The target was a DUF7673 domain-containing protein: MNVVQIPRRAGTSGINDGQRAALERLITIAKGGSGQCERVADFLLAWWNGADCGRFDLTSLWGLEPHIAGDIVTVFGLISQLCSYPDRLGYEADFKDIIRVWRPHLAG

The starting binder was an antibody Fv: VH: EVQLLESGGGLVQPGGSLRLSCAASGFTFSSYAMSWVRQAPGKGLEWVSAIIGSGSYTYYADSVKGRFTISRDNSKNTLYLQMNSLRAEDTAVYYCAKFTLREHYWGQGTLVTVSS VL: DIQMTQSPSSLSASVGDRVTITCRASQSISSVLNWYQQKPGKAPKLLIYAASRLQSGVPSRFSGSGSGTDFTLTISSLQPEDFATYYCQQAFDSFKYTFGQGTKVEIK

Here is the predicted structure of the unmutated complex.
Amino acid sequence: MNVVQIPRRAGTSGINDGQRAALERLITIAKGGSGQCERVADFLLAWWNGADCGRFDLTSLWGLEPHIAGDIVTVFGLISQLCSYPDRLGYEADFKDIIRVWRPHLAG
Amino acid sequence: EVQLLESGGGLVQPGGSLRLSCAASGFTFSSYAMSWVRQAPGKGLEWVSAIIGSGSYTYYADSVKGRFTISRDNSKNTLYLQMNSLRAEDTAVYYCAKFTLREHYWGQGTLVTVSS
Amino acid sequence: DIQMTQSPSSLSASVGDRVTITCRASQSISSVLNWYQQKPGKAPKLLIYAASRLQSGVPSRFSGSGSGTDFTLTISSLQPEDFATYYCQQAFDSFKYTFGQGTKVEIK
């Protein structure tokens, strides 16, 4: 069975403004240097390439500010609705920047 | 290369207001959090405020909360610090900064003097 | 907020001496601590990130150690250009990057 492909911008009904805003907040947070920034990066990179970038420990949510943890929950819901990676949503350059910060051996 | 250029410092009386600006270049400004850090003459570094790339989450040191407002205009690649109800202890060089894990960029600083 | 306490506040040492500066956090910050060098009239320069990782371009005489609440910066053989003030900075608490009060190193 082939993986179902969802077109880029599977329509605004598939990604609402709140979901997009949450994702964009998490992307900017992931590029920071704090411990919370690392946990956010782990989450995003597990979506993009868990095999090479690693998995996300769910209890990491306990070490995040409530509104950042809430954004992760929102984006997790987005991931559950789409069969698309972040580069198909227009965020490839951002995710490469996150890799450069947190997985520099994979930058390249 | 990454460049950060602060402006807007000067002499102001206690209770007054100033707005600092930081012009950023050499990176995708809207994608990165930005910070203000200050240093009183002859004293140590004090983190003041931060804002995430989108502008929607802001953070303040307790010493400035309620008096200072951090903001950004991503269309102009500019970070701002609105300083109200200024006190003598706010006298410092104010640095604009971009912090990631390994890349820490600082501006040259702009001097704010609060005195009668 | 997390408080960072440095010791000593100042010291004098000779070229070639081993110098040790300590930093204590008011709560555990894991290994999410940075060390900076600041020379008079200059912006701070990052030396060590993640407690022990040497920044690119920083001489190998600088090293950092510690985790939890107690951290150490060591200069193995002090050089004339190491006259500066040194700061620790926690980066554990989101974007609230609090600094220690500084340690001034004077060369005899």

The site was mostly helical, built around a small target loop, Gly32-Gly33-Ser34, and the helix that follows from Gly35. The binder's light chain (LC) met this stretch through CDR-L1 and CDR-L3. Its heavy chain (HC) set CDR-H1 against target Lys31, CDR-H2 against Arg25, Ile29, Glu65, His67 and Asp71, and CDR-H3 against the segment from Arg100 to Pro104.

Binder residues carry HC or LC and are numbered sequentially along each chain, not by an antibody scheme. All structures and binding effects here were computed, and would need confirming by experiment. Each candidate was made from the best design so far, called the baseline, and compared with it.

## Candidate 1: HC Arg102Gly

Following HC Arg102Gly, predicted affinity fell below that of the baseline. This CDR-H3 arginine had hydrogen-bonded to the backbone of target Arg100 and Val101 and rested against Val101 and Pro104. The glycine variant could not be placed reliably on the target, so its contacts were unknown. Losing the long hydrogen-bond donor, and perhaps loosening the loop, was the likely cost.

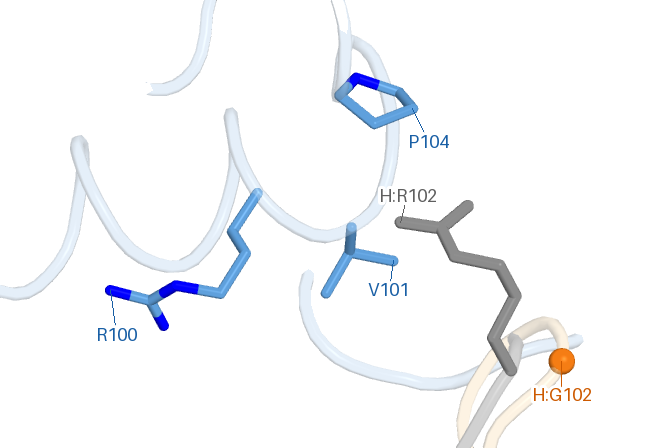
HC Arg102Gly beside target Arg100, Val101 and Pro104, with the old side chain in gray, the new residue in orange and the target in blue. Dashes in these pictures mark polar contacts in a single prediction; the text follows the consensus of the predictions, so the two can differ.

## Candidate 2: LC Ala91Thr

Next came LC Ala91Thr, and computed affinity worsened. The alanine, in CDR-L3, had made a backbone-to-backbone hydrogen bond with target Gly35. No dependable binding geometry emerged for threonine. Such a bond brings the main chains close together, and a beta-branched side chain may have hindered that approach.

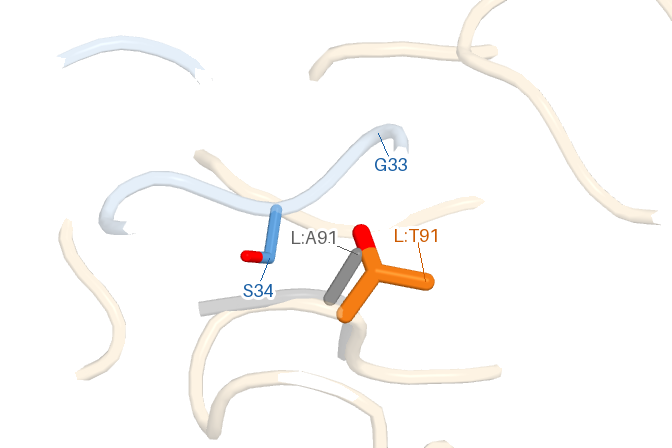
LC Ala91Thr beside target Gly33 and Ser34.

## Candidate 3: HC Tyr32Phe

The HC Tyr32Phe variant had lower predicted affinity than the baseline. The CDR-H1 tyrosine had lain against target Lys31, but with phenylalanine the arrangement of the complex was uncertain. Only the hydroxyl had been removed, which suggested that it mattered, although the starting contacts showed no target hydrogen bond to explain why.

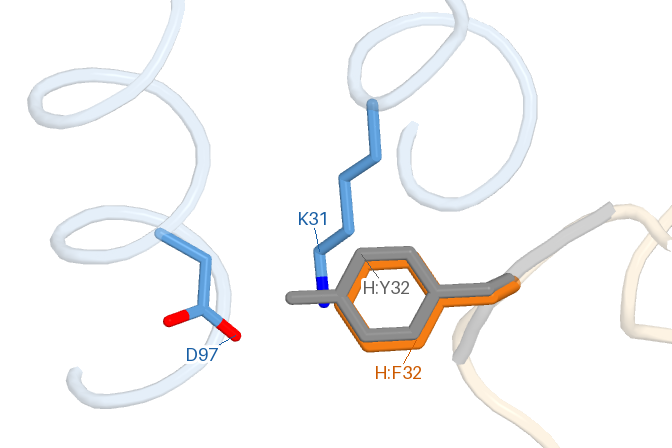
HC Tyr32Phe with target Lys31 and Asp97.

## Candidate 4: LC Phe92Asn

Against the baseline, LC Phe92Asn won on modelled affinity by a wide margin and was carried forward. The CDR-L3 phenylalanine had only grazed target Ser34, Gly35 and Gln36, and asparagine likewise just brushed Gly35 and Gln36. These contacts did not explain so large a gain. Possibly a smaller polar residue suited a position where the ring found little to cover, or favored a useful loop conformation.

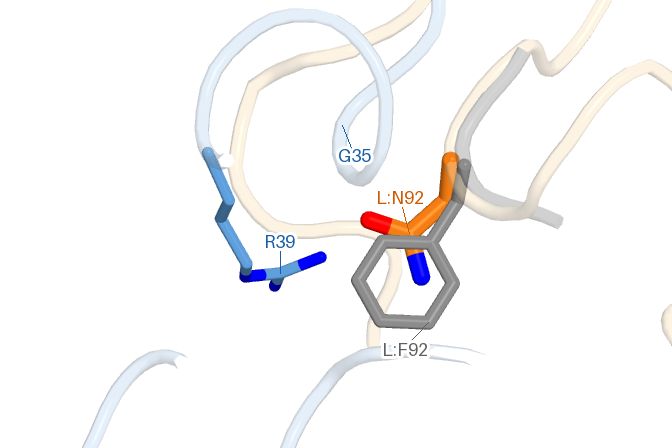
LC Phe92Asn near target Gly35 and Arg39.

## Candidate 5: HC Tyr32Ser

When HC Tyr32Ser was introduced into the new baseline, the complex was predicted to be weaker. Serine gave up the tyrosine's packing against target Lys31 and scarcely reached Thr28. Neighboring HC Ser31 gained a hydrogen bond to target Lys31, while HC Tyr57 lost contact with target Ile68. The new bond apparently could not replace the broad surface of the ring.

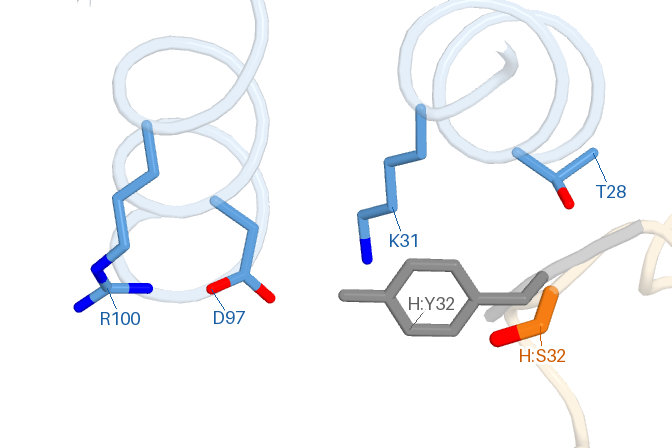
HC Tyr32Ser among target Thr28, Lys31, Asp97 and Arg100.

## Candidate 6: HC Tyr57Phe

After HC Tyr57Phe, computed affinity decreased from the baseline. This CDR-H2 tyrosine had hydrogen-bonded to target Arg25 and Asp71 while lying against Arg25, Ile29, His67 and Ile68. Phenylalanine kept that packing, except with Ile68, but lost the hydrogen bonds, which pointed to the hydroxyl as a polar anchor. Elsewhere, HC Arg102 let go of target Val101. New contacts from HC Thr100 to target Lys31 and from LC Phe95 to target Gly32 did not compensate.

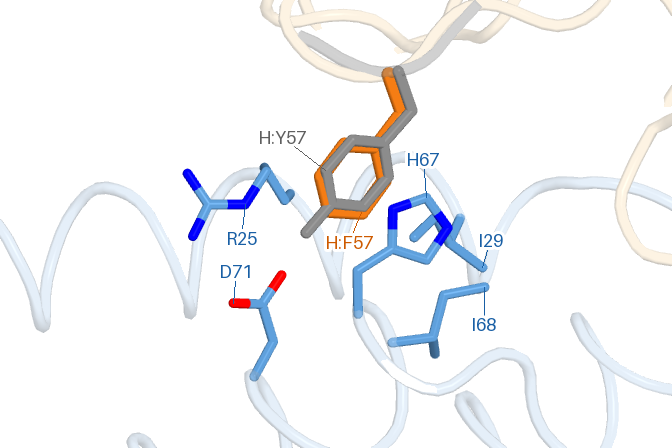
HC Tyr57Phe with target Arg25, Ile29, His67, Ile68 and Asp71.

## Candidate 7: LC Ser94Ala

The edit here was LC Ser94Ala, and predicted affinity improved, so it joined the baseline. Alanine preserved this CDR-L3 position's backbone hydrogen bond to target Ser34 and its packing against Gln36, but dropped the serine's hydrogen bond to Glu65. LC Val32 also gained contact with target Gly35. A hydroxyl must shed water to bond within an interface, and this one may not have repaid that cost.

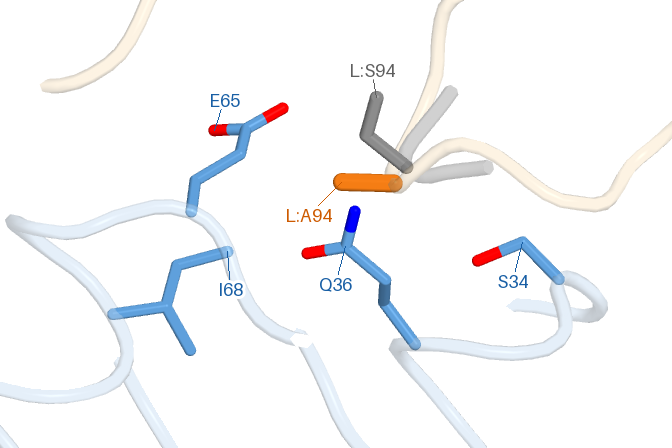
LC Ser94Ala among target Ser34, Gln36, Glu65 and Ile68.

## Candidate 8: HC Tyr32Arg

The binder carrying HC Tyr32Arg showed a large drop in modelled affinity relative to the baseline. Arginine still lay against target Lys31, as tyrosine had, so contacts alone did not account for it. A plausible reading was that a flexible, positively charged side chain beside a lysine made a poor substitute for a neutral, rigid phenol.

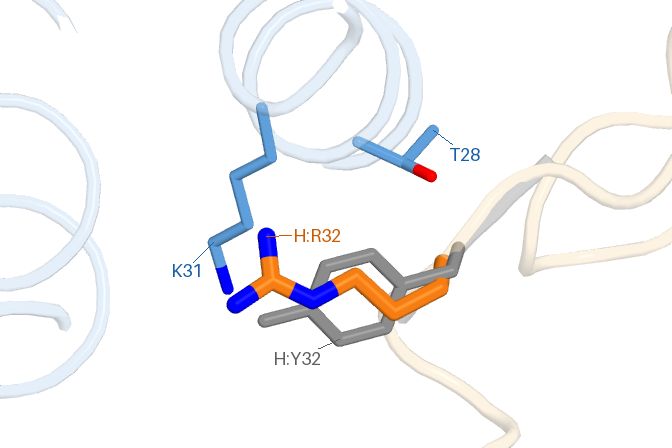
HC Tyr32Arg beside target Thr28 and Lys31.

## Candidate 9: LC Ala94Leu

Compared with the baseline, LC Ala94Leu lost heavily on predicted affinity. Leucine kept the contact with target Gln36 and reached Ile68, but the backbone hydrogen bond to Ser34 disappeared. HC Tyr59 also lost its hydrogen bond and packing with target Glu65, and HC Arg102 its bond to the target Val101 backbone.

New hydrogen bonds formed from HC Ser31 to target Lys31 and Asp94, and from HC Tyr32 to target Asp97. Such widespread changes suggested that the bulkier side chain had nudged the whole Fv into a less favorable position.

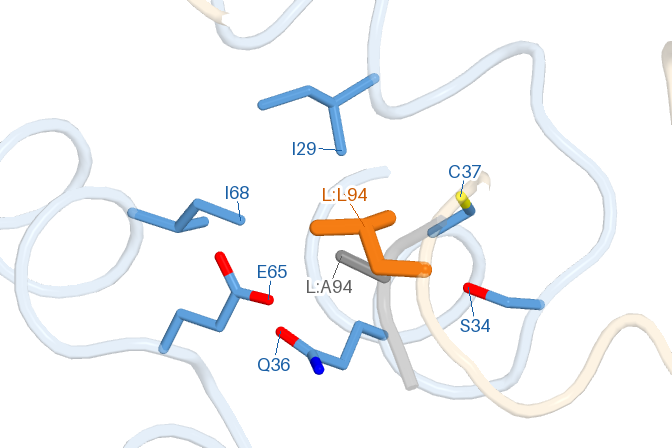
LC Ala94Leu among target Ile29, Ser34, Gln36, Cys37, Glu65 and Ile68.

## Candidate 10: HC Phe99His

With HC Phe99His in place, the modelled complex was much weaker. The CDR-H3 phenylalanine had only skimmed target Gly32 and Gly33, and histidine retained a faint contact with Gly32. That difference was too small to explain the result. The hydrophobic ring may instead have supported the binder's own loop structure, a job for which a polar imidazole would be less suited.

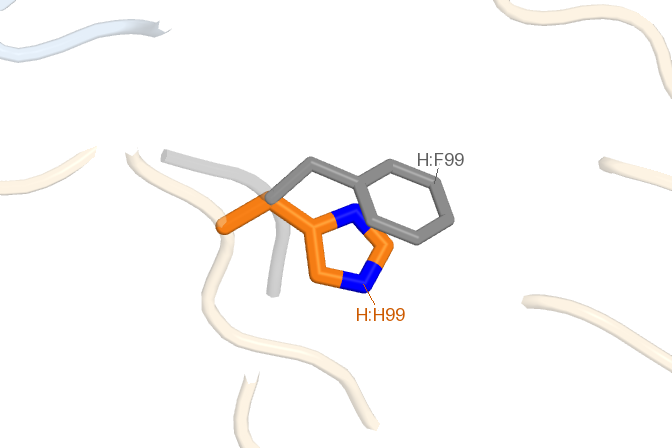
HC Phe99His, with no target residue close enough to be drawn.

## Candidate 11: HC Phe99Ile

Following HC Phe99Ile, expected affinity declined from the baseline. Isoleucine brushed target Gly32 and Gly33 much as phenylalanine had. Nearby, HC Arg102 gained packing against target Pro104 but lost its hydrogen bond to the Val101 backbone. The penalty was milder than with histidine, consistent with a supporting role in which both hydrophobicity and shape counted.

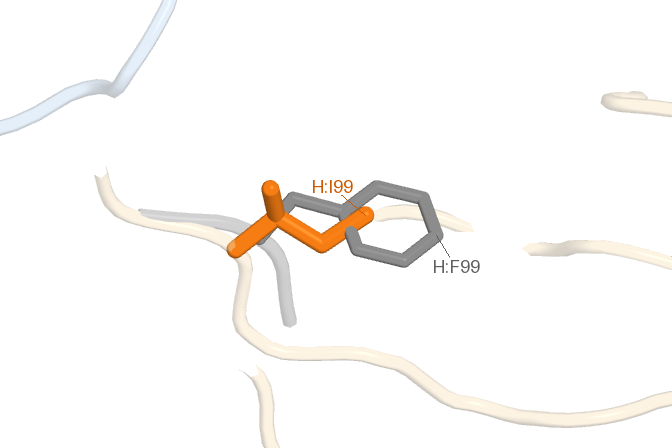
HC Phe99Ile, with no target residue within drawing range.

## Candidate 12: LC Ala94Asn

Then came LC Ala94Asn, and computed affinity worsened sharply. Asparagine hydrogen-bonded to target Ser34, Gln36 and Glu65 and kept alanine's packing against Gln36. Around it, however, LC Val32 came away from target Gly35, LC Ala91 lost its packing against target Ser34, and LC Asp93 lost its backbone hydrogen bond to that serine. As with leucine, the larger residue seemed to make its own contacts at the expense of the surrounding fit.

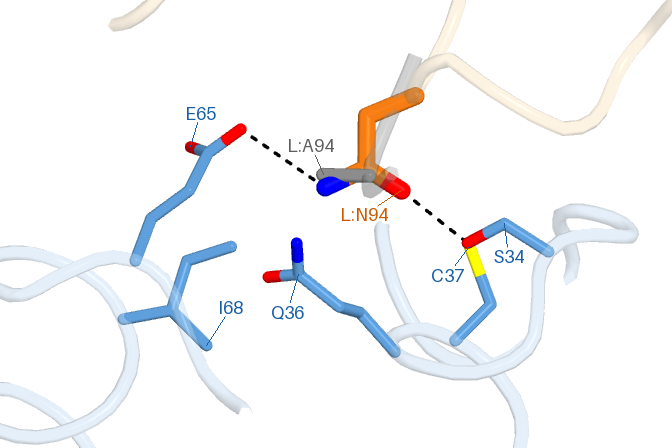
LC Ala94Asn with target Ser34, Gln36, Cys37, Glu65 and Ile68.

## Candidate 13: HC Ser54Thr

The HC Ser54Thr variant had higher predicted affinity than the baseline and replaced it. The CDR-H2 serine had hardly reached target Arg25, whereas threonine settled against both Glu24 and Arg25. HC Ile52 also gained contact with target Ile29. The added methyl group probably filled a little space along the helix while leaving the position's hydroxyl in place.

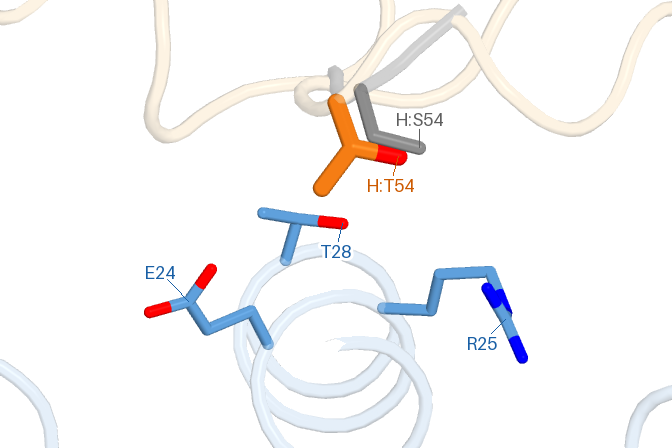
HC Ser54Thr beside target Glu24, Arg25 and Thr28.

## Candidate 14: LC Ser30Asp

Against the baseline, LC Ser30Asp roughly tied on modelled affinity and was not kept. Neither serine nor aspartate at this CDR-L1 position made a persistent contact with the target. The new charge presumably remained in solvent, where it had little influence.

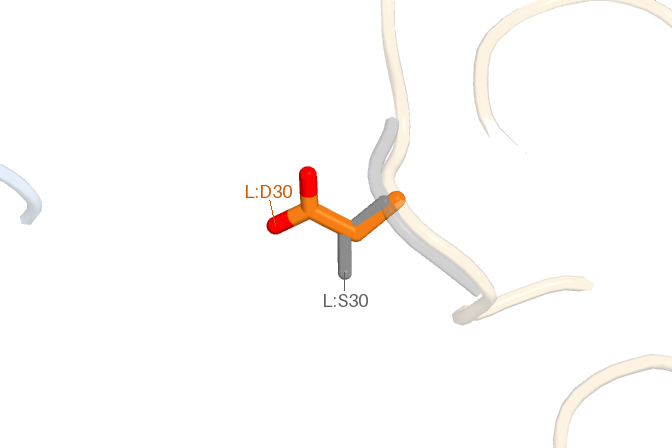
LC Ser30Asp, with no target residue near enough to show.

## Candidate 15: HC Tyr57Trp

When HC Tyr57Trp was introduced, the predicted complex was weaker than the baseline. Tryptophan retained packing against target Arg25, Ile29 and His67 and extended it to Ile68 and Asp71, but lacked the tyrosine's hydrogen bonds to Arg25 and Asp71. HC Ile52 also lost contact with target Ile29. Together with the phenylalanine result, this argued that aromatic surface could not stand in for a well-placed hydroxyl.

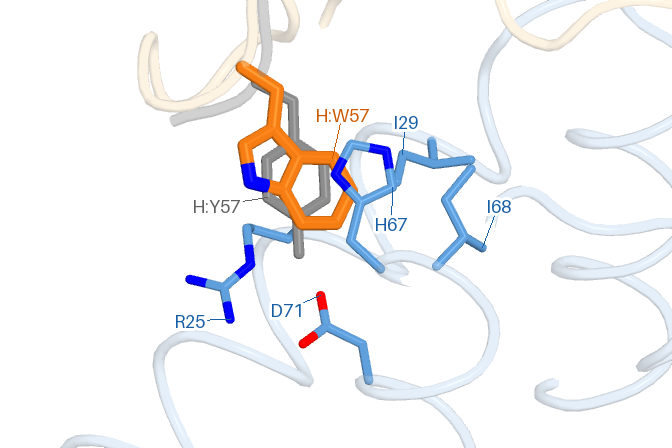
HC Tyr57Trp with target Arg25, Ile29, His67, Ile68 and Asp71.

## The resulting design

The best design combined LC Phe92Asn, LC Ser94Ala and HC Ser54Thr. Its interface was modelled with confidence, and its predicted binding was far better than at the start.

Its sequence was: VH: EVQLLESGGGLVQPGGSLRLSCAASGFTFSSYAMSWVRQAPGKGLEWVSAIIGTGSYTYYADSVKGRFTISRDNSKNTLYLQMNSLRAEDTAVYYCAKFTLREHYWGQGTLVTVSS VL: DIQMTQSPSSLSASVGDRVTITCRASQSISSVLNWYQQKPGKAPKLLIYAASRLQSGVPSRFSGSGSGTDFTLTISSLQPEDFATYYCQQANDAFKYTFGQGTKVEIK

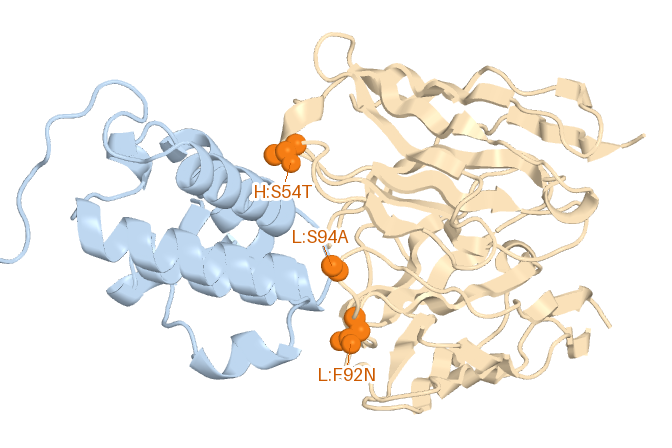
The whole final complex, with the target in pale blue, the binder in pale orange and the side chains that differ from the start as orange spheres.

## What the target wants

Around target Ser34 to Gln36, the predictions favored a close approach by CDR-L3, held by backbone hydrogen bonds from LC Ala91, Asp93 and Ala94. Alanine did best of the residues tried at LC 91 and 94, and asparagine was much preferred to phenylalanine at LC 92. Along the target helices, the preferences were tyrosine at HC 32 against Lys31, threonine at HC 54 against Glu24 and Arg25, tyrosine at HC 57 bridging Arg25 and Asp71, and arginine at HC 102 reaching the backbone of Arg100 and Val101. Phenylalanine was favored at HC 99 despite its marginal contact.

The final interface also included HC Tyr59 hydrogen-bonded to target Glu65, and hydrophobic packing from HC Ile52 and LC Phe95 onto target Ile29 and from HC Leu101 onto target Val101 and Trp102. Those positions were never varied, so their preferences remained untested.

The predictions argued against enlarging LC 91 or 94, replacing the tyrosines at HC 32 and 57, putting positive charge beside target Lys31, making HC 99 polar, or stripping the side chain from HC 102. Above all, they favored preserving the close fit to the target's glycine-rich stretch over adding side-chain hydrogen bonds that disturbed it.